# Exploring substitutions in a nanobody against archease

The target is the bacterial protein archease.

Target sequence: MSEHTGYEILEHTADKGVRAWGRTLEELFENASRGMYRLVVDPAGKQADVILPVQVEVPDPLDRSDLLVKWLRELIYLTDVQKVVFIDFTVHRVTETTVEGEARGVTVQDNSMLDGAPVKAVTYHGLRLEQTPKGWEAEFYVYV

Starting nanobody, numbered sequentially along its chain: EVQLVESGGGLVQAGGSLRLSCVASGITLSNSYNAWYRQPPGNERDWVATIYRGLTLYADSVKGRFTVSRDNAKNTLYLQMNSLEPEDTATYYCWDQLNAIWGQGTLVTVSS

Predicted complex (target, then binder):
């Protein structure tokens, strides 16, 4: 992981945490997504067979961390409903109220195809998203 | 019986247009991820276009020339193909993610 863009897994409680950073909000959202899904699957050597457009809109968000949670929750929802575990992410645009991008993944039939436990929820507890001198940083926690 | 049936393929000259249809039976396309893929002769199946909740995505090679749409009342997925080029020659397949099924394909041949 470079000092300007990346993620790391935080293992301080029974819940899993992710710290992510990027030069832009778009990179931050991509790396947050990668970190969350790294808890579920190792992307190395896997080839995506599904490409989904992903968009969230939050009409009156309290701040940008609300957008991040809604984006991550939409990915979890799509994994559950469309039977896809995502391994690659492109975030095209983060505005004050929207996140737009696409996710690429592997169709899954059951949990035996996963390298970890599926993520069940993203919480607001411990959530932060801040601008830094090098760009943007976030920290969030999930239940598995 | 659950199936997807493509139609509308054929022989067309470069610069021409075709509209492909994919009729679903035994399943409902609404609220599902649906996509078009194509397999050129002697090559692997490539992604072409996706539609989900009114959102669409296109492969770079077809952007601006192809349009994916869905008629939920007719349970039919469409691909409008304009400005066809010889490299668009392929068997075109429709895909439904929720039920994990492919159609049997329809051949499109674009002559120069």
């Amino acid at each position: 992981m470079s000092e300007h863009t990346g993620y790391e897994i935080l293992e301080h409680t029974a819940d899993k945490g992710v710290r992510a950073w990027g030069r832009t909000l778009e990179e931050l959202f991509e790396n947050a997504s990668r970190g969350m899904y790294r808890l579920v699957v190792d992307p190395a050597g896997k080839q995506a067979d599904v490409i989904l457009p992903v968009q969230v809109e939050v009409p009156d968000p309290l701040d940008r961390s609300d957008l991040l949670v809604k984006w991550l929750r939409e990915l979890i929802y799509l994994t559950d409903v469309q039977k896809v575990v995502f391994i690659d992410f492109t975030v095209h645009r983060v505005t004050e109220t929207t996140v737009e991008g696409e996710a690429r993944g592997v169709t899954v039939q059951d949990n035996s195809m996963l390298d970890g436990a599926p993520v069940k929820a993203v919480t607001y507890h411990g959530l932060r998203l801040e601008q830094t001198p090098k760009g943007w940083e976030a920290e969030f926690y999930v239940y598995v | 019986e659950v199936q997807l049936v493509e139609s509308g393929g054929g022989l067309v000259q470069a610069g021409g247009s075709l509209r492909l249809s994919c009729v679903a039976s035994g399943i409902t396309l609404s609220n599902s991820y649906n996509a078009w893929y194509r397999q050129p002769p002697g090559n692997e199946r490539d992604w072409v276009a996706t539609i989900y909740r009114g959102l669409t995505l296109y492969a770079d090679s077809v952007k601006g020339r192809f349009t994916v749409s869905r008629d939920n009342a007719k349970n039919t997925l469409y691909l409008q193909m304009n400005s066809l080029e010889p490299e668009d020659t392929a068997t075109y397949y429709c895909w439904d993610q929720l039920n994990a099924i492919w159609g049997q394909g329809t051949l499109v041949t674009v002559s120069s």

All structures and effects described here come from computational prediction, and none has been measured.

## Y33→Q

Y33→Q, in CDR1, has a strongly negative predicted effect. The binder's Y33 lies against target V50, I51 and L52 and hydrogen-bonds to the I51 backbone, while its own backbone bonds to target Q82. With glutamine, no reliable complex emerges. A flexible, polar side chain probably suits this hydrophobic strand poorly.

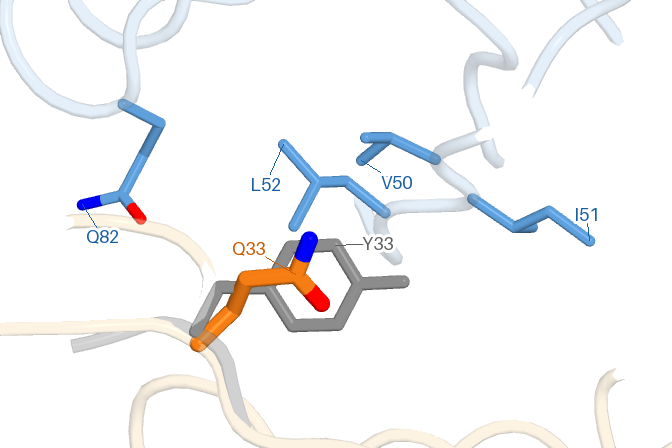
Y33→Q with target V50, I51, L52 and Q82, showing the old side chain in gray, the new one in orange and target residues in blue. In every panel, a dashed line is a polar contact in that particular model; the description keeps to bonds found in a majority of the models.

## S32→D

With S32→D, also in CDR1, predicted affinity is far lower. The serine only grazes target Q82, yet the aspartate variant has no dependable binding mode. Lost contacts hardly explain this. The new negative charge may disturb a loop in which the neighbouring N31 and Y33 both bond to Q82.

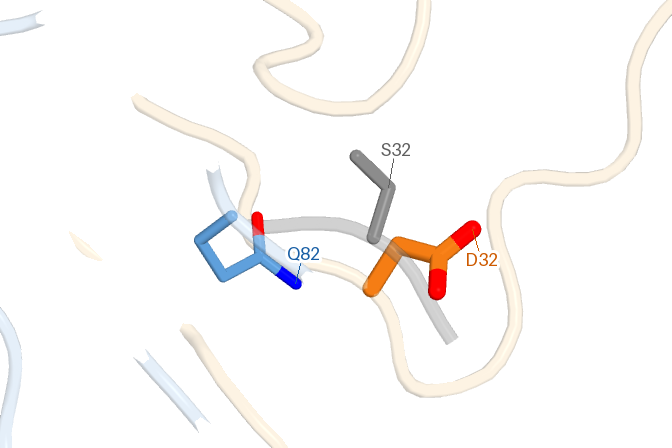
S32→D with target Q82.

## Y52→E

The CDR2 variant Y52→E is expected to be a weaker binder. The tyrosine rests on L78 in a target helix, and with glutamate the placement of the nanobody becomes uncertain. A carboxylate is costly to remove from water and is likely a poor partner for leucine.

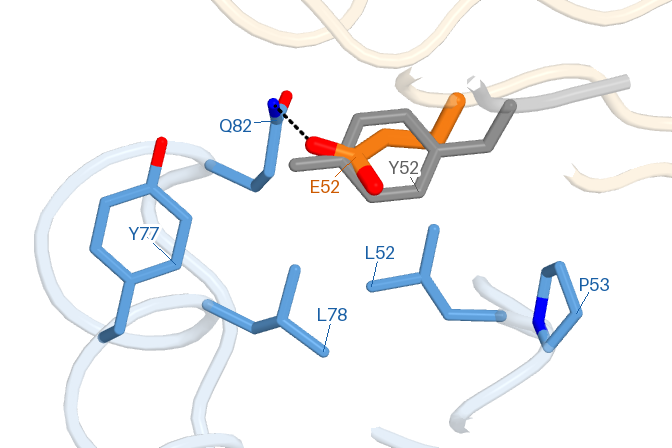
Y52→E with target L52, P53, Y77, L78 and Q82.

## Y33→W

Y33→W gives much lower predicted affinity, and the complex cannot be modelled with confidence. Tryptophan remains aromatic, but it is bulkier than tyrosine and lacks its hydroxyl. It may not fit along target V50, I51 and L52 while keeping the binder's backbone within reach of target Q82.

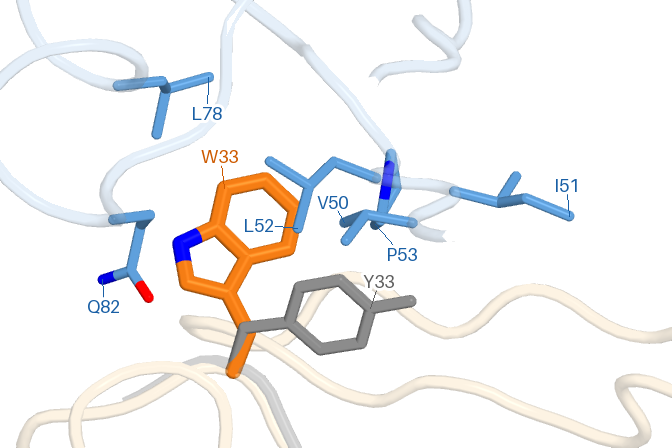
Y33→W, laid onto the earlier design's pose, with target V50, I51, L52, P53, L78 and Q82.

## S32→P

S32→P leaves predicted affinity essentially unchanged. Like serine, proline just brushes target Q82. Elsewhere, binder Y52 gains contact with target L52, while binder Q97 stops packing against Q82, and these shifts may offset each other. The position apparently tolerates a rigid, neutral residue better than aspartate. The starting design remains the incumbent, meaning the best so far.

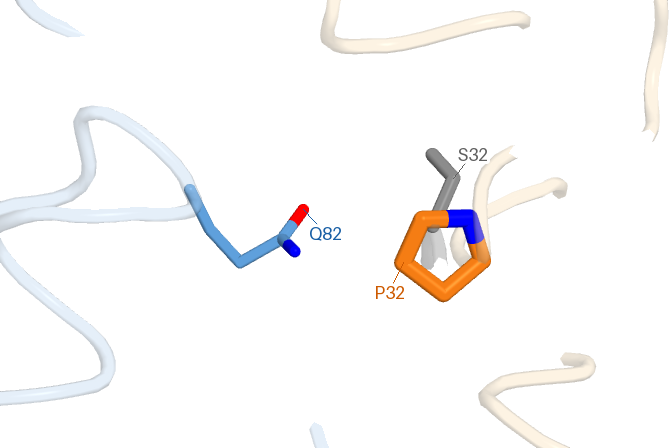
S32→P with target Q82.

## R53→P

The predicted effect of R53→P, in CDR2, is sharply negative. The arginine forms a salt bridge with E74 on the target helix, whereas the proline variant yields no trustworthy structure of the complex. Proline both removes the positive charge and restricts the backbone, so either change could be responsible.

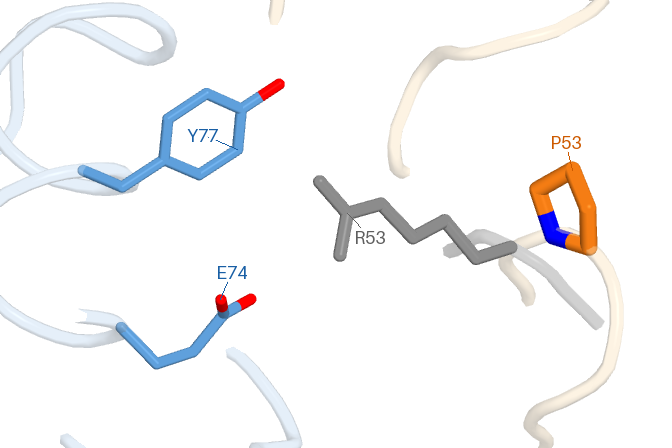
R53→P with target E74 and Y77.

## L98→H

L98→H, in CDR3, is expected to make a much weaker binder. The leucine leans on target Q82, and with histidine there is no convincing pose. The rigid imidazole ring may sit awkwardly at this end of the helix, although the contacts do not establish a cause.

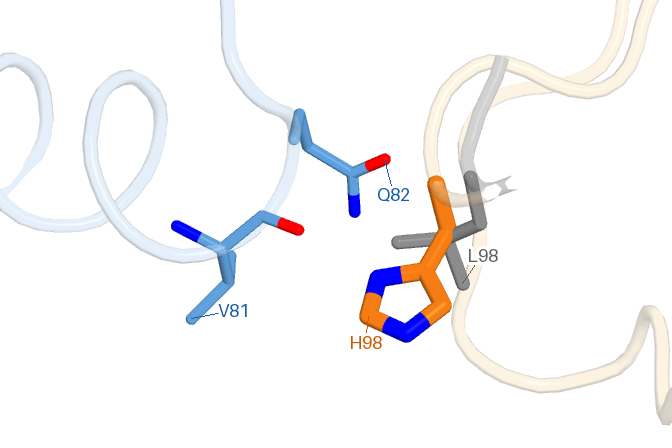
L98→H with target V81 and Q82.

## L57→A

Predicted affinity is lower for L57→A, in CDR2. The leucine covers target L52, P53 and E102, and the alanine variant cannot be placed reliably. A lone methyl group probably offers too little nonpolar surface to fill this space.

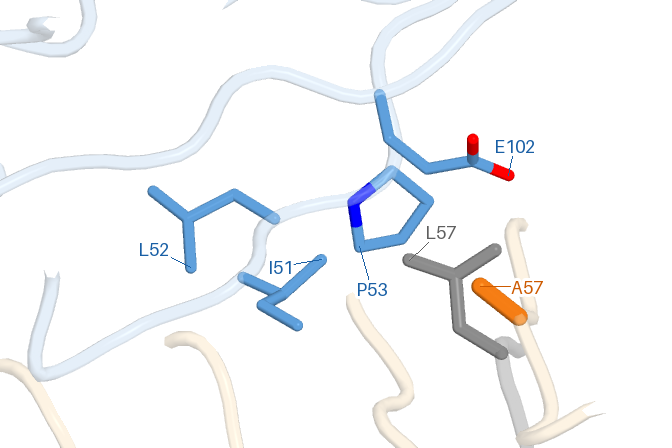
L57→A with target I51, L52, P53 and E102.

## Q97→S

Q97→S, in CDR3, has a large negative predicted effect. The glutamine packs against target V50 and Q82 and hydrogen-bonds to T107 and the Q82 backbone, linking the strands to the helix. With serine, the binding mode is unresolved. Serine can also form hydrogen bonds, but is presumably too short to span these partners.

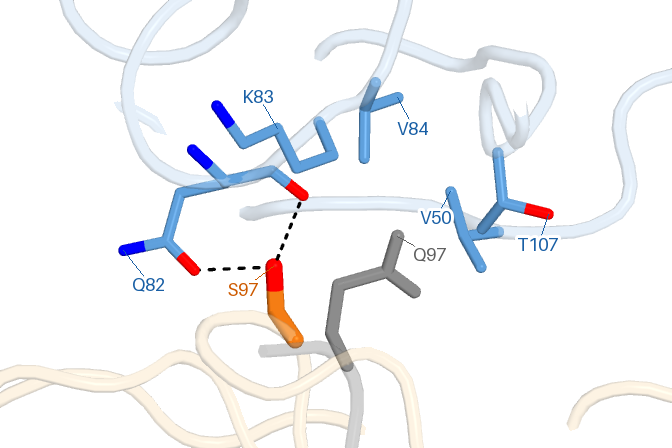
Q97→S with target V50, Q82, K83, V84 and T107.

## Y33→H

The variant Y33→H is expected to be a far weaker binder, and its pose is unreliable. Histidine keeps a ring but is more polar than tyrosine and has less reach. As with glutamine, it may be a poor match for the nonpolar side chains of target V50, I51 and L52.

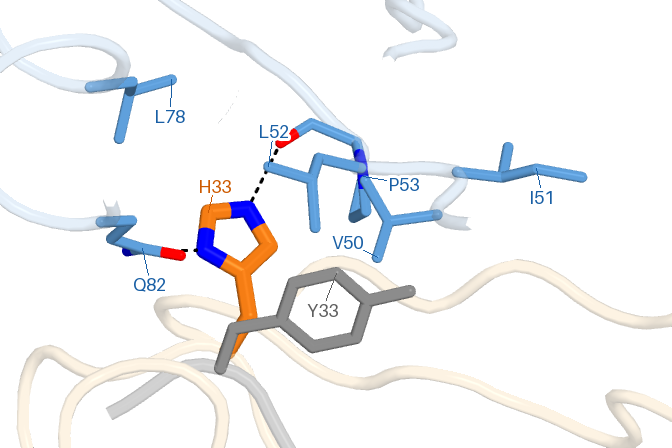
Y33→H with target V50, I51, L52, P53, L78 and Q82.

## T50→Y

For T50→Y, in CDR2, predicted affinity is much lower. The threonine hydrogen-bonds to the backbone of target I51, which requires a close approach to the strand. Tyrosine gives no credible complex, perhaps because its ring crowds the strand and carries the hydroxyl too far out.

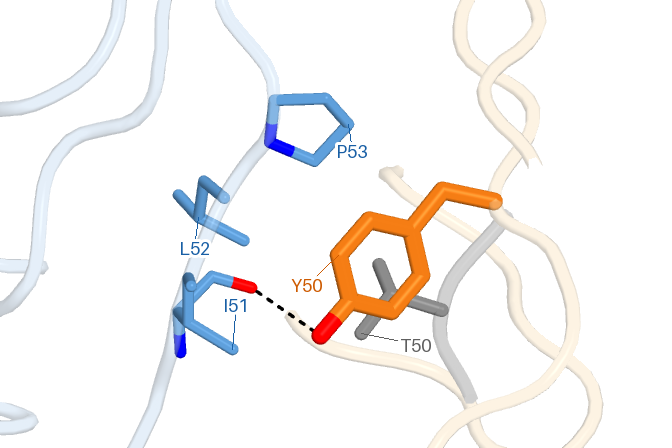
T50→Y with target I51, L52 and P53.

## L57→V

L57→V has a positive predicted effect. Valine keeps the contacts with target P53 and E102 but gives up the one with L52 in this model. Meanwhile, binder Y33 and T50 both come to rest against P53. A slightly shorter side chain may let these neighbours settle closer while still supplying the bulk that alanine lacks. This variant becomes the incumbent.

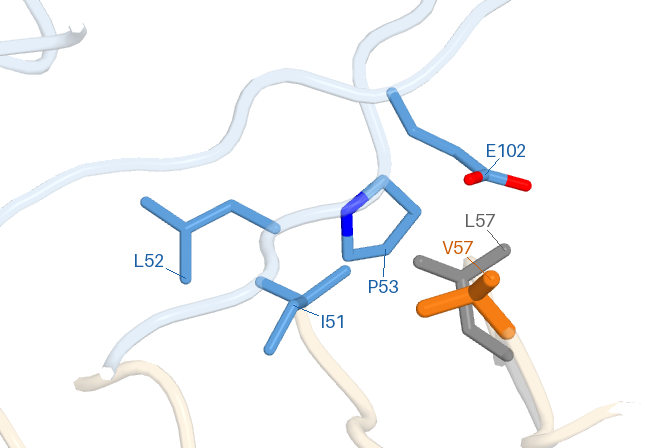
L57→V with target I51, L52, P53 and E102.

## L98→K

On top of V57, L98→K gives higher predicted affinity. In the incumbent, L98 only skims target V81 and Q82. Lysine is similarly peripheral, with an added light touch on target K83, and binder S32 gains a hydrogen bond to Q82. No salt bridge appears, so the contacts explain the gain only in part. A flexible chain that can turn its charge toward water may suit this edge better than histidine's ring, though histidine was tested on the starting design. K98 joins V57 in the new incumbent.

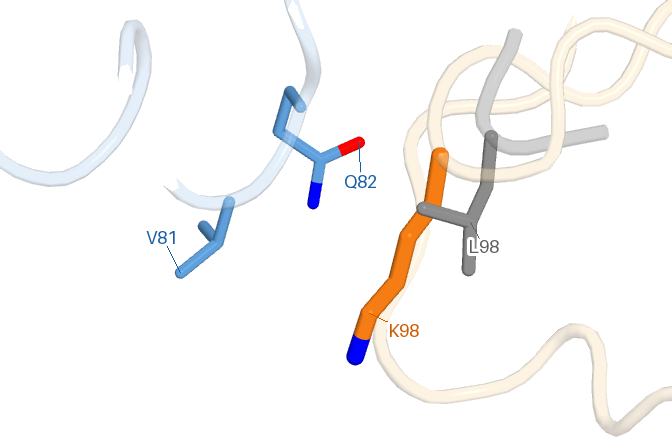
L98→K with target V81 and Q82.

## Y33→V

Adding Y33→V produces what is expected to be a stronger binder. In the incumbent, Y33 has shifted from its starting contacts: it lies against target L52, P53, L78 and Q82 and hydrogen-bonds to the P53 backbone. Valine retains only the packing with L52 and Q82 and the bond from its own backbone to Q82.

Around it, binder T50 gains packing with target I51 and L52, and binder Y52 with target P53. Binder S32 loses its bond to Q82, and binder L55 loses contact with target V54. A compact hydrophobic residue may let CDR2 close onto the strand, without the polarity of glutamine and histidine or the bulk of tryptophan. Those were tested before V57 and K98 were present, however, so the background could also matter. V33 is kept in the incumbent.

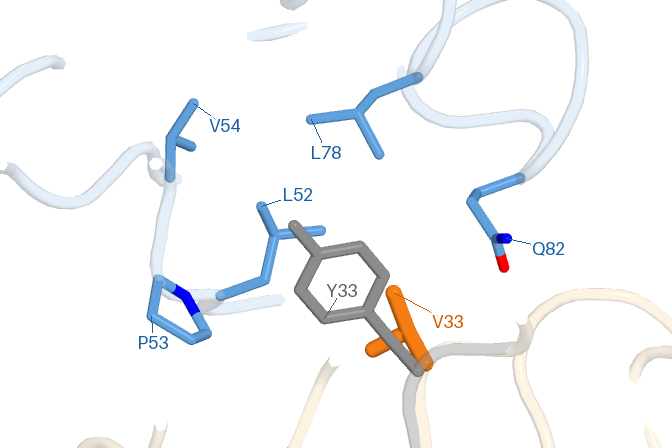
Y33→V with target L52, P53, V54, L78 and Q82.

## T56→M

The predicted effect of T56→M, in CDR2, is strongly negative. Threonine and methionine both make only marginal contact with target P53, and the losses lie elsewhere. Binder V57 no longer packs against target E102 or L52, a contact it has regained in the incumbent, and the V33 backbone loses its bond to target Q82. The branched threonine may help hold CDR2 in a shape that positions the rest of the interface. The substitution is not kept.

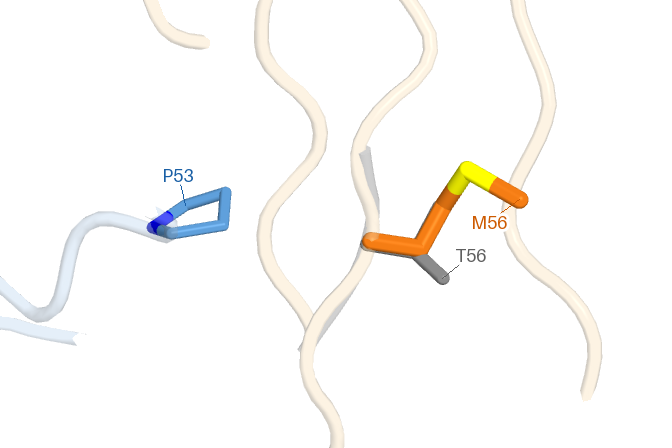
T56→M with target P53.

## The final design

The best design overall combines L57→V, L98→K and Y33→V. Its predicted affinity is far higher than that of the starting nanobody, and its interface is modelled with confidence.

Final sequence: EVQLVESGGGLVQAGGSLRLSCVASGITLSNSVNAWYRQPPGNERDWVATIYRGLTVYADSVKGRFTVSRDNAKNTLYLQMNSLEPEDTATYYCWDQKNAIWGQGTLVTVSS

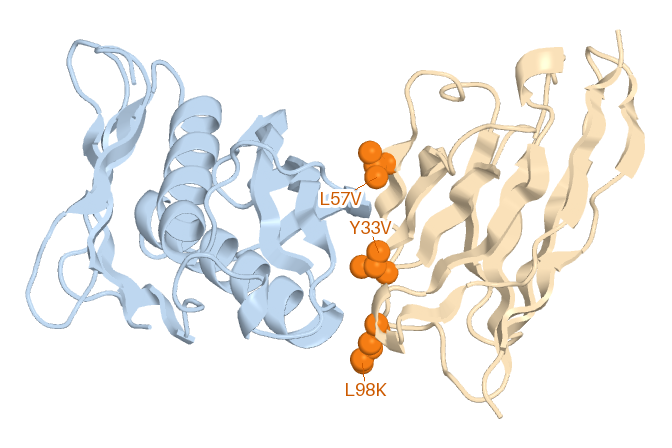
The whole final complex, with the target in pale blue, the binder in pale orange and the side chains that differ from the start as orange spheres.

## What this target wants from a binder

Along the target strand from D49 to Q55, the predictions favor compact side chains and hydrogen bonds to the target's backbone. Valine suits binder positions 33 and 57, where it meets target L52, and T50 both packs against the strand and bonds to I51. Framework Y37 bonds to the D49 backbone, W47 covers I51, and CDR2 L55 lies on P53 and Q55, although these binder residues were never varied.

On the target helix, the predictions favor binder Y52 as a hydrophobic partner for L78, and R53 as a positive partner for E74. Target Q82 is a hub, bonding to the backbones of binder N31 and V33. The long, polar side chain of binder Q97 ties the backbone of Q82 and K83 to target T107. At the rim, the predictions favor a flexible lysine at binder position 98.

They disfavor glutamine, histidine or tryptophan at binder position 33, a large ring at 50, histidine at 98, acidic residues at 32 or 52, and proline at 53. Shortening 57 to alanine or 97 to serine is also predicted to be costly. Even positions with little target contact need care, as aspartate at 32 and methionine at 56 both sharply lower predicted affinity.